# Mutating a minibinder against a nuclear transport factor 2 family protein

The target is a nuclear transport factor 2 family protein from *Roseateles*, or possibly one domain of it.

Target sequence: MSTERIAFFIALETCVWQALTLGDVKAYKALLAPEFLGVYPSGFASLAENLTPFEQAPGFAPSYVLSEARIMELAPDLVMLSYKAVFQRVADAQAKAMYVSSLWRRQEGGNWVNIFSQDSLANAGTNEK

The site considered here combines helical residues (E4, R5, A7, F8, A11, L12, C15, Q18, A27, A30 and L31) with strand residues R106, G110, N111 and W112 and loop residue G109. The binder is a helical miniprotein of 89 residues.

Starting sequence: SRSEAVISLLRQLLSIASERAGDETMAIVLDSAKDSLEVFATKGDDSILRQIVAVFGAVIEELSEESDEDDEDIQRLRTLFAELKEALQ

A model of the two together, with the target as the first chain:
Amino acid sequence: MSTERIAFFIALETCVWQALTLGDVKAYKALLAPEFLGVYPSGFASLAENLTPFEQAPGFAPSYVLSEARIMELAPDLVMLSYKAVFQRVADAQAKAMYVSSLWRRQEGGNWVNIFSQDSLANAGTNEK
Amino acid sequence: SRSEAVISLLRQLLSIASERAGDETMAIVLDSAKDSLEVFATKGDDSILRQIVAVFGAVIEELSEESDEDDEDIQRLRTLFAELKEALQ
Repeated sequence: MSTERIAFFIALETCVWQALTLGDVKAYKALLAPEFLGVYPSGFASLAENLTPFEQAPGFAPSYVLSEARIMELAPDLVMLSYKAVFQRVADAQAKAMYVSSLWRRQEGGNWVNIFSQDSLANAGTNEK
Repeated sequence: SRSEAVISLLRQLLSIASERAGDETMAIVLDSAKDSLEVFATKGDDSILRQIVAVFGAVIEELSEESDEDDEDIQRLRTLFAELKEALQ
């Protein structure tokens, strides 16, 4: 497993976090597939469902740190990235942690798009205070 | 200074890679790297620097897989990246 390959998929994922943080709708649309499926504690969301609140409330972005990245090479054009995200919204008193799996697919034009992402809440019993 | 040398190398890498990028996703990654470089140039945060370095390593490998074996831009990128890694030791 190449360190550079993991770094590439973390760079892609970071671009998604940056687009969400900055309210960059154009970048977000370019990084996600039309058939994107998000799986969140709040339920399932399509690309369109993720775009609506994002376009309407461009506020201060949460801080975030991505770490503990690993990938699974499922096919030459299909990679699952899994990592830990620690993030804090401006209004929140505490940072939150979650474990995320994102599925990236390389399209015929060579570009990679995110087709699936699932969040798993981290154990609240960590000593991160 | 060492920080100035590192920033200069990163800007050269960014310039060549941005001209060479062949798809929209690569261009987005490089725009993000550009923004991170400006933050590093302002704040000097080592964690940001390490992330930028890893991104360029990954970008070079991805471009190499899609390029002809005698691609001059890829060879320049590899040379500059080697100089960058040496400067960080």

All structures and outcomes are computed, and no affinity has been measured. Each round makes a mutation in the best design so far, initially the starting design, for which no reliable binding pose is predicted.

## Round 1: E61N

E61N leaves the predicted hold of the binder on the target about as it was. The new asparagine in helix 3 only grazes target E4, and the starting design is retained.

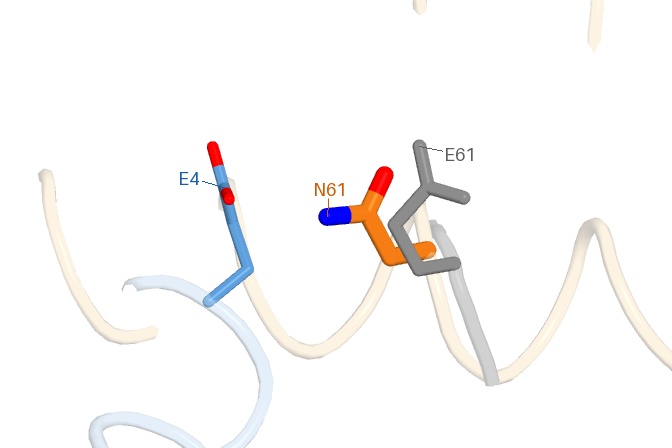
E61N beside target E4, with the old side chain in gray, the new one in orange and target residues in blue. Dashes in these pictures mark polar contacts in a single prediction; the description keeps to bonds found in a majority of the models.

## Round 2: T25S

With T25S introduced, the predicted affinity rises, and this becomes the best design so far. A credible pose now appears. S25, in helix 2, hydrogen-bonds to target N111 through both backbone and side chain, bonds to the backbone of target W112 and packs against that residue. Serine keeps threonine's hydroxyl but lacks its methyl group, which may let it sit closer to the strand.

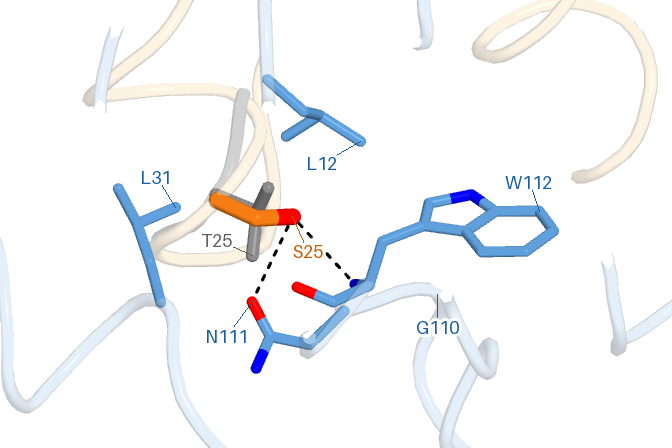
T25S with target L12, L31, G110, N111 and W112.

## Round 3: E24D

Carrying E24D, the binder is expected to attach with about equal firmness. The shorter acid in helix 2 rests on target N111 instead of A30, while binder D23 loses contact with target G110. The mutation is not kept.

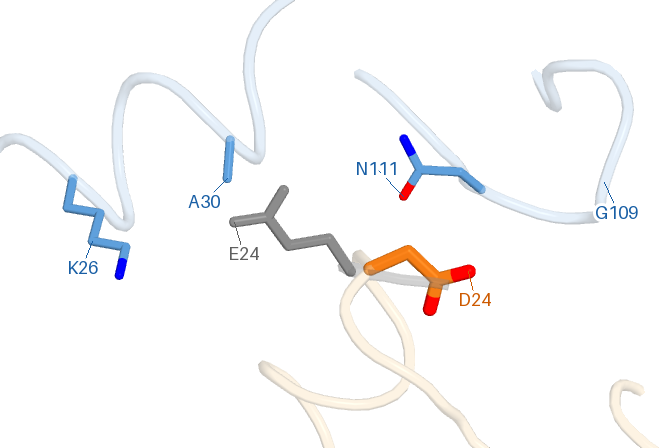
E24D with target K26, A30, G109 and N111.

## Round 4: V29D

In the V29D variant, the predicted interaction is greatly weakened. The valine in helix 2 packs against target A11 and L12, whereas aspartate yields no reliable pose. Burying a charge against these nonpolar residues is probably costly.

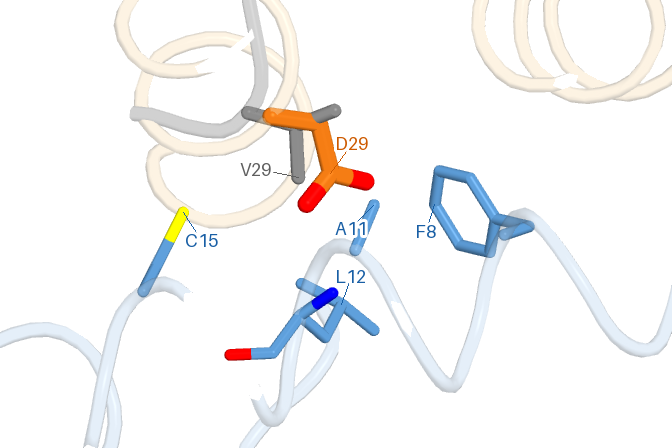
V29D laid onto the earlier design's pose, with target F8, A11, L12 and C15.

## Round 5: E62N

E62N loosens the predicted hold. From helix 3, E62 forms a salt bridge with target R5, lies against F8 and hydrogen-bonds to W112. The shorter, neutral asparagine cannot make that salt bridge, which may be why the pose becomes uncertain.

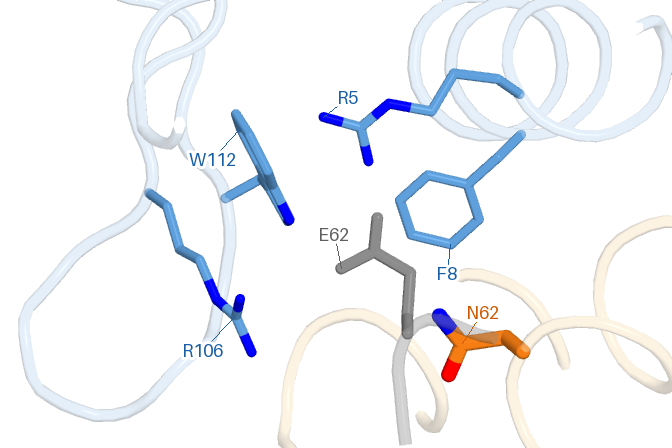
E62N with target R5, F8, R106 and W112.

## Round 6: D23L

With D23L introduced, the computed affinity falls sharply. The aspartate sits in a binder loop against target G110 and N111, and leucine leaves no convincing pose. This polar stretch of the target seems to suit a hydrophobic side chain poorly.

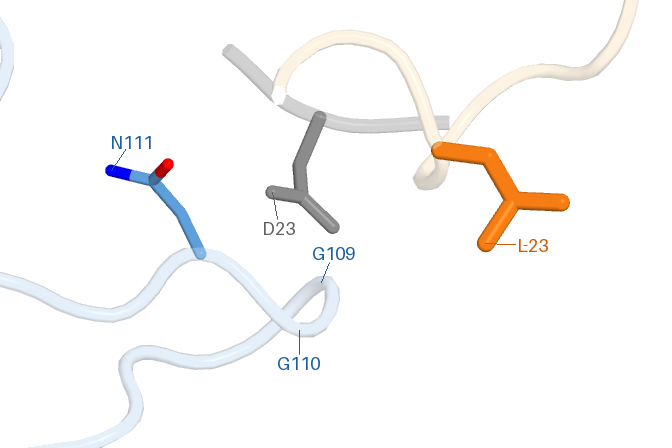
D23L laid onto the earlier design's pose, with target G109, G110 and N111.

## Round 7: A58G

Carrying A58G, the binder is predicted to attach far more firmly, and the mutation joins T25S in the best design so far. The alanine in helix 3 presses on target E4 and F8, which glycine merely brushes. New contacts form elsewhere: binder V55 with target A11, binder E62 with target W112, and binder F81 with target E4. Removing the methyl group plausibly lets the helices settle together, outweighing glycine's usual cost to helix stability.

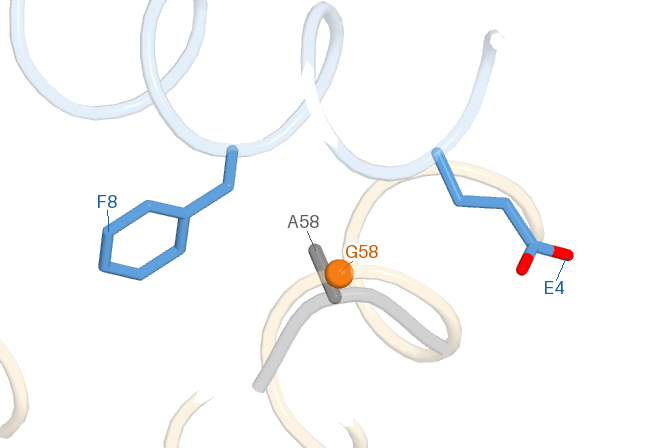
A58G with target E4 and F8.

## Round 8: E65A

In the E65A variant, the modelled interaction is essentially preserved. E65, in helix 3, forms a salt bridge with target R106, while alanine makes no lasting contact. This ion pair appears dispensable, but the mutation brings no gain and is set aside.

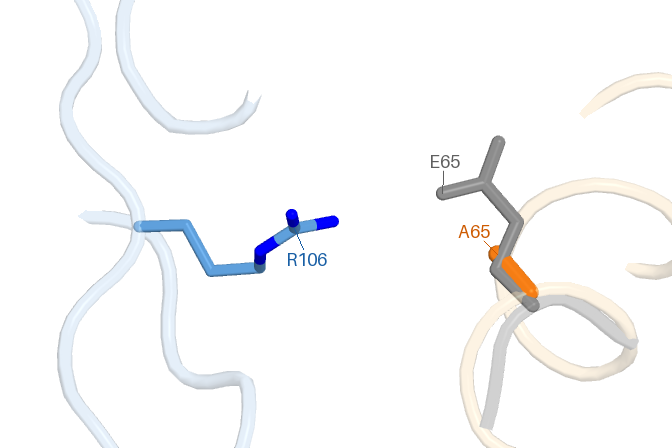
E65A with target R106.

## Round 9: G58W

G58W leaves the predicted hold much looser. Glycine scarcely meets target E4 and F8, and tryptophan in its place gives no dependable pose. Together with the alanine result, this suggests there is little room for any side chain here.

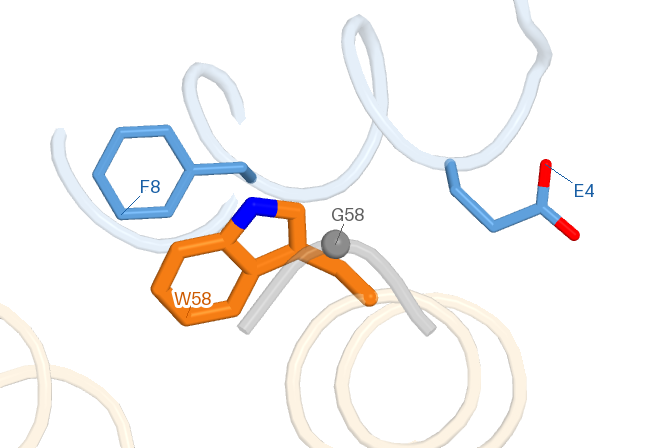
G58W with target E4 and F8.

## Round 10: E24L

With E24L introduced, the predicted affinity drops steeply. Leucine keeps both the packing on target A30 and the backbone hydrogen bond to N111, so the contacts do not explain the loss. Since aspartate is tolerated, the position may prefer an acidic or polar residue.

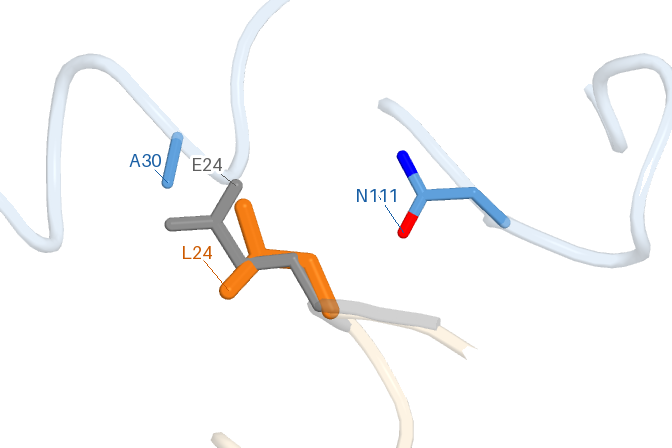
E24L with target A30 and N111.

## Round 11: V59E

Carrying V59E, the binder is expected to attach far less firmly. V59, in helix 3, lies against target F8, and no reliable pose is found with glutamate. A carboxylate is probably a poor partner for this aromatic ring.

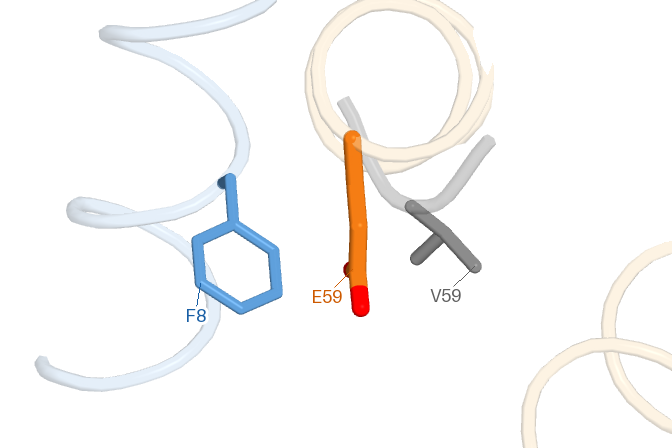
V59E laid onto the earlier design's pose, with target F8.

## Round 12: I28P

In the I28P variant, the computed interaction is severely weakened. The isoleucine packs against target C15 and L31, while proline leaves the pose unresolved. Proline likely both gives up that hydrophobic packing and distorts helix 2.

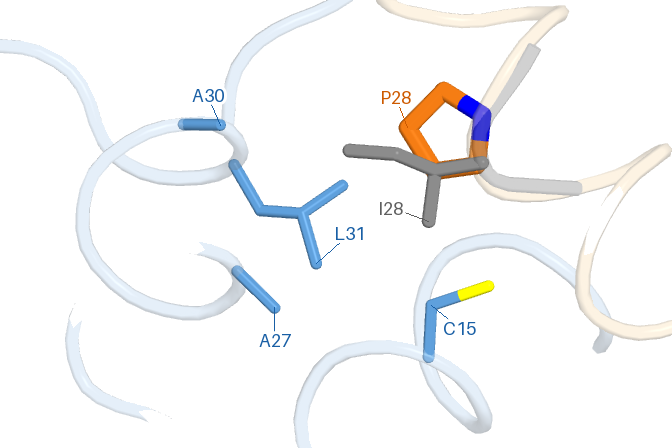
I28P with target C15, A27, A30 and L31.

## Round 13: V29M

V29M makes the predicted hold much looser. Methionine reaches target F8 and C15 as well as A11 and L12, but the pose shifts. Binder E24 and S25 gain packing on target N111, and binder S32 on target C15. Meanwhile, binder D23 leaves target G110 and N111, and binder E24 leaves target A30. The longer side chain apparently pushes the binder out of its better position.

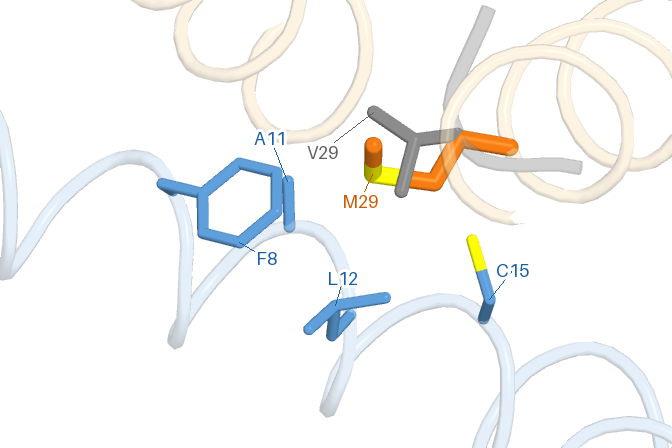
V29M with target F8, A11, L12 and C15.

## Round 14: V29A

With V29A introduced, the modelled affinity falls a long way, and the pose is no longer dependable. Alanine is probably too small to fill the space that valine occupies against target A11 and L12.

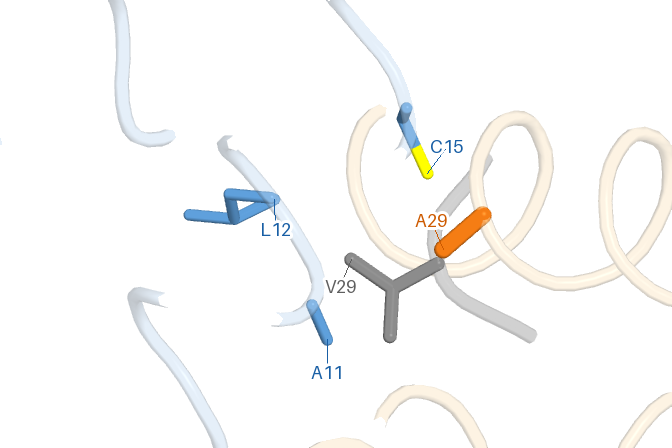
V29A with target A11, L12 and C15.

## Round 15: A87G

Carrying A87G, the binder is predicted to attach about as firmly as before. Neither residue at this helix 4 position makes steady contact with the target, and alanine is retained.

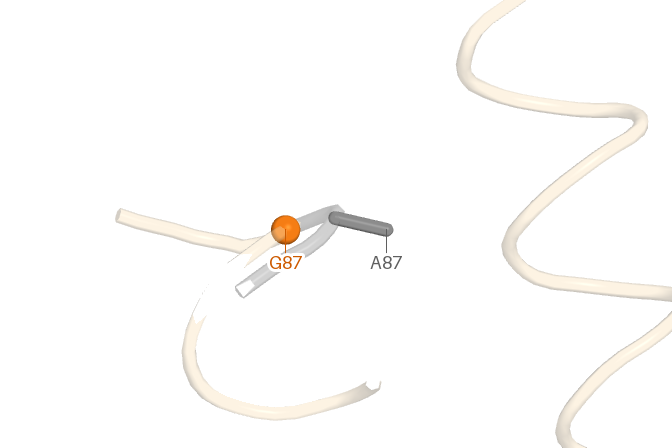
A87G, with no target residue close enough to be drawn.

## Round 16: V59A

In the V59A variant, the predicted interaction is largely preserved. Alanine still touches target F8, binder V29 now reaches it too, and binder E66 meets target G110. Given the glutamate result, nonpolar character seems to matter more here than valine's exact size. The mutation is not carried forward.

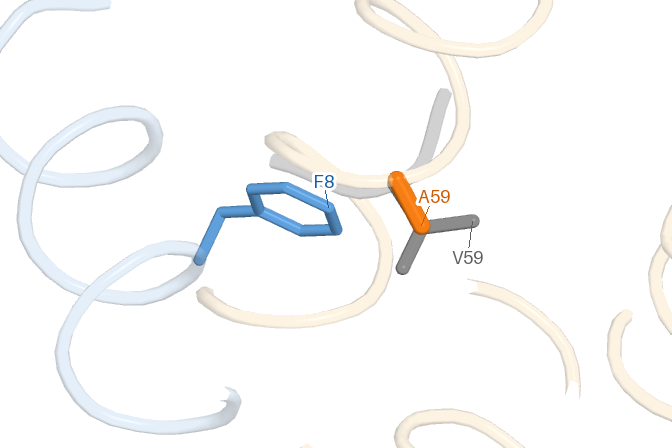
V59A with target F8.

## Round 17: V29I

V29I leaves the computed hold far looser. Isoleucine keeps the contacts with target A11 and L12 and adds F8, so no lost contact accounts for the result. With smaller, longer and charged replacements also faring badly, the likely explanation is a space closely matched to valine.

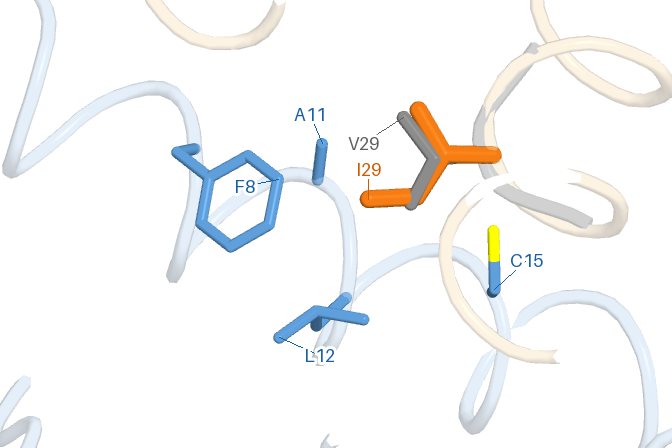
V29I with target F8, A11, L12 and C15.

## Round 18: D35P

With D35P introduced, the predicted affinity falls sharply and no credible pose remains. D35 has no steady target contact, so the effect is probably structural: proline lacks the backbone amide hydrogen needed within helix 2.

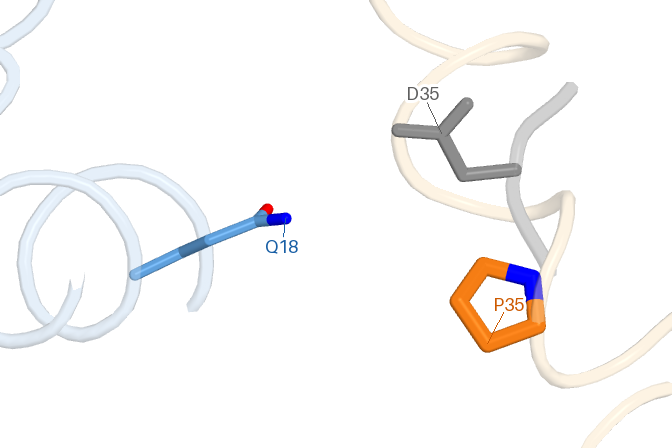
D35P laid onto the earlier design's pose, with target Q18.

## Round 19: D23N

Carrying D23N, the binder is expected to attach more firmly, and the mutation is kept. Asparagine retains the packing on target G110 and N111 and adds a hydrogen bond to the backbone of G109, while binder E66 gains contact with target G110. Its amide can donate a hydrogen bond, unlike the side chains of aspartate or leucine, which may explain the gain.

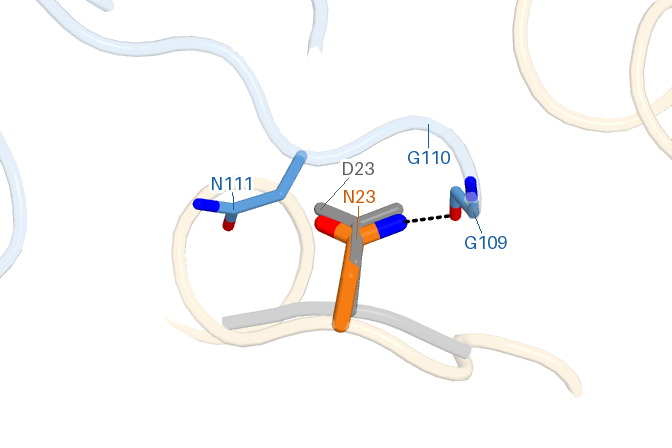
D23N with target G109, G110 and N111.

## The resulting design

The best design overall is D23N/T25S/A58G. It is predicted to bind far better than the starting design, and its interface is modelled with confidence.

Final sequence: SRSEAVISLLRQLLSIASERAGNESMAIVLDSAKDSLEVFATKGDDSILRQIVAVFGGVIEELSEESDEDDEDIQRLRTLFAELKEALQ

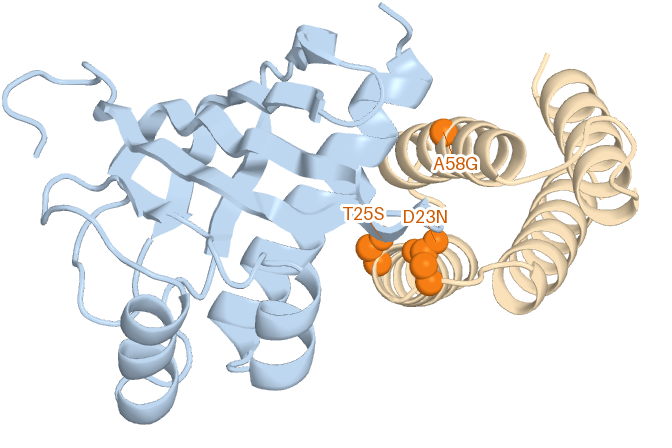
The final complex, with the target in pale blue, the binder in pale orange and side chains that differ from the start as orange spheres.

## What the target wants from a binder

Against target G109 to W112, the predictions favor small polar side chains that make hydrogen bonds: asparagine at binder position 23 and serine at 25. Either acid serves at 24, while leucine is disfavored at both 23 and 24.

Against the target's helices, they favor closely fitted nonpolar packing. Binder I28 meets target C15 and L31, and binder position 29 prefers valine on target A11 and L12 over every replacement tried. Near target F8, glycine does best at binder position 58, and valine or alanine suits 59. Binder M26, V55 and F81 complete this surface but are not tested by mutation.

Among the charges, the predictions favor keeping binder E62 opposite target R5. Binder E65 appears dispensable, and in the final model it is binder E66 that pairs with target R106. The features to avoid are acids at binder positions 29 and 59, extra bulk at 29 and 58, and proline in helix 2, even where it replaces a residue that does not touch the target.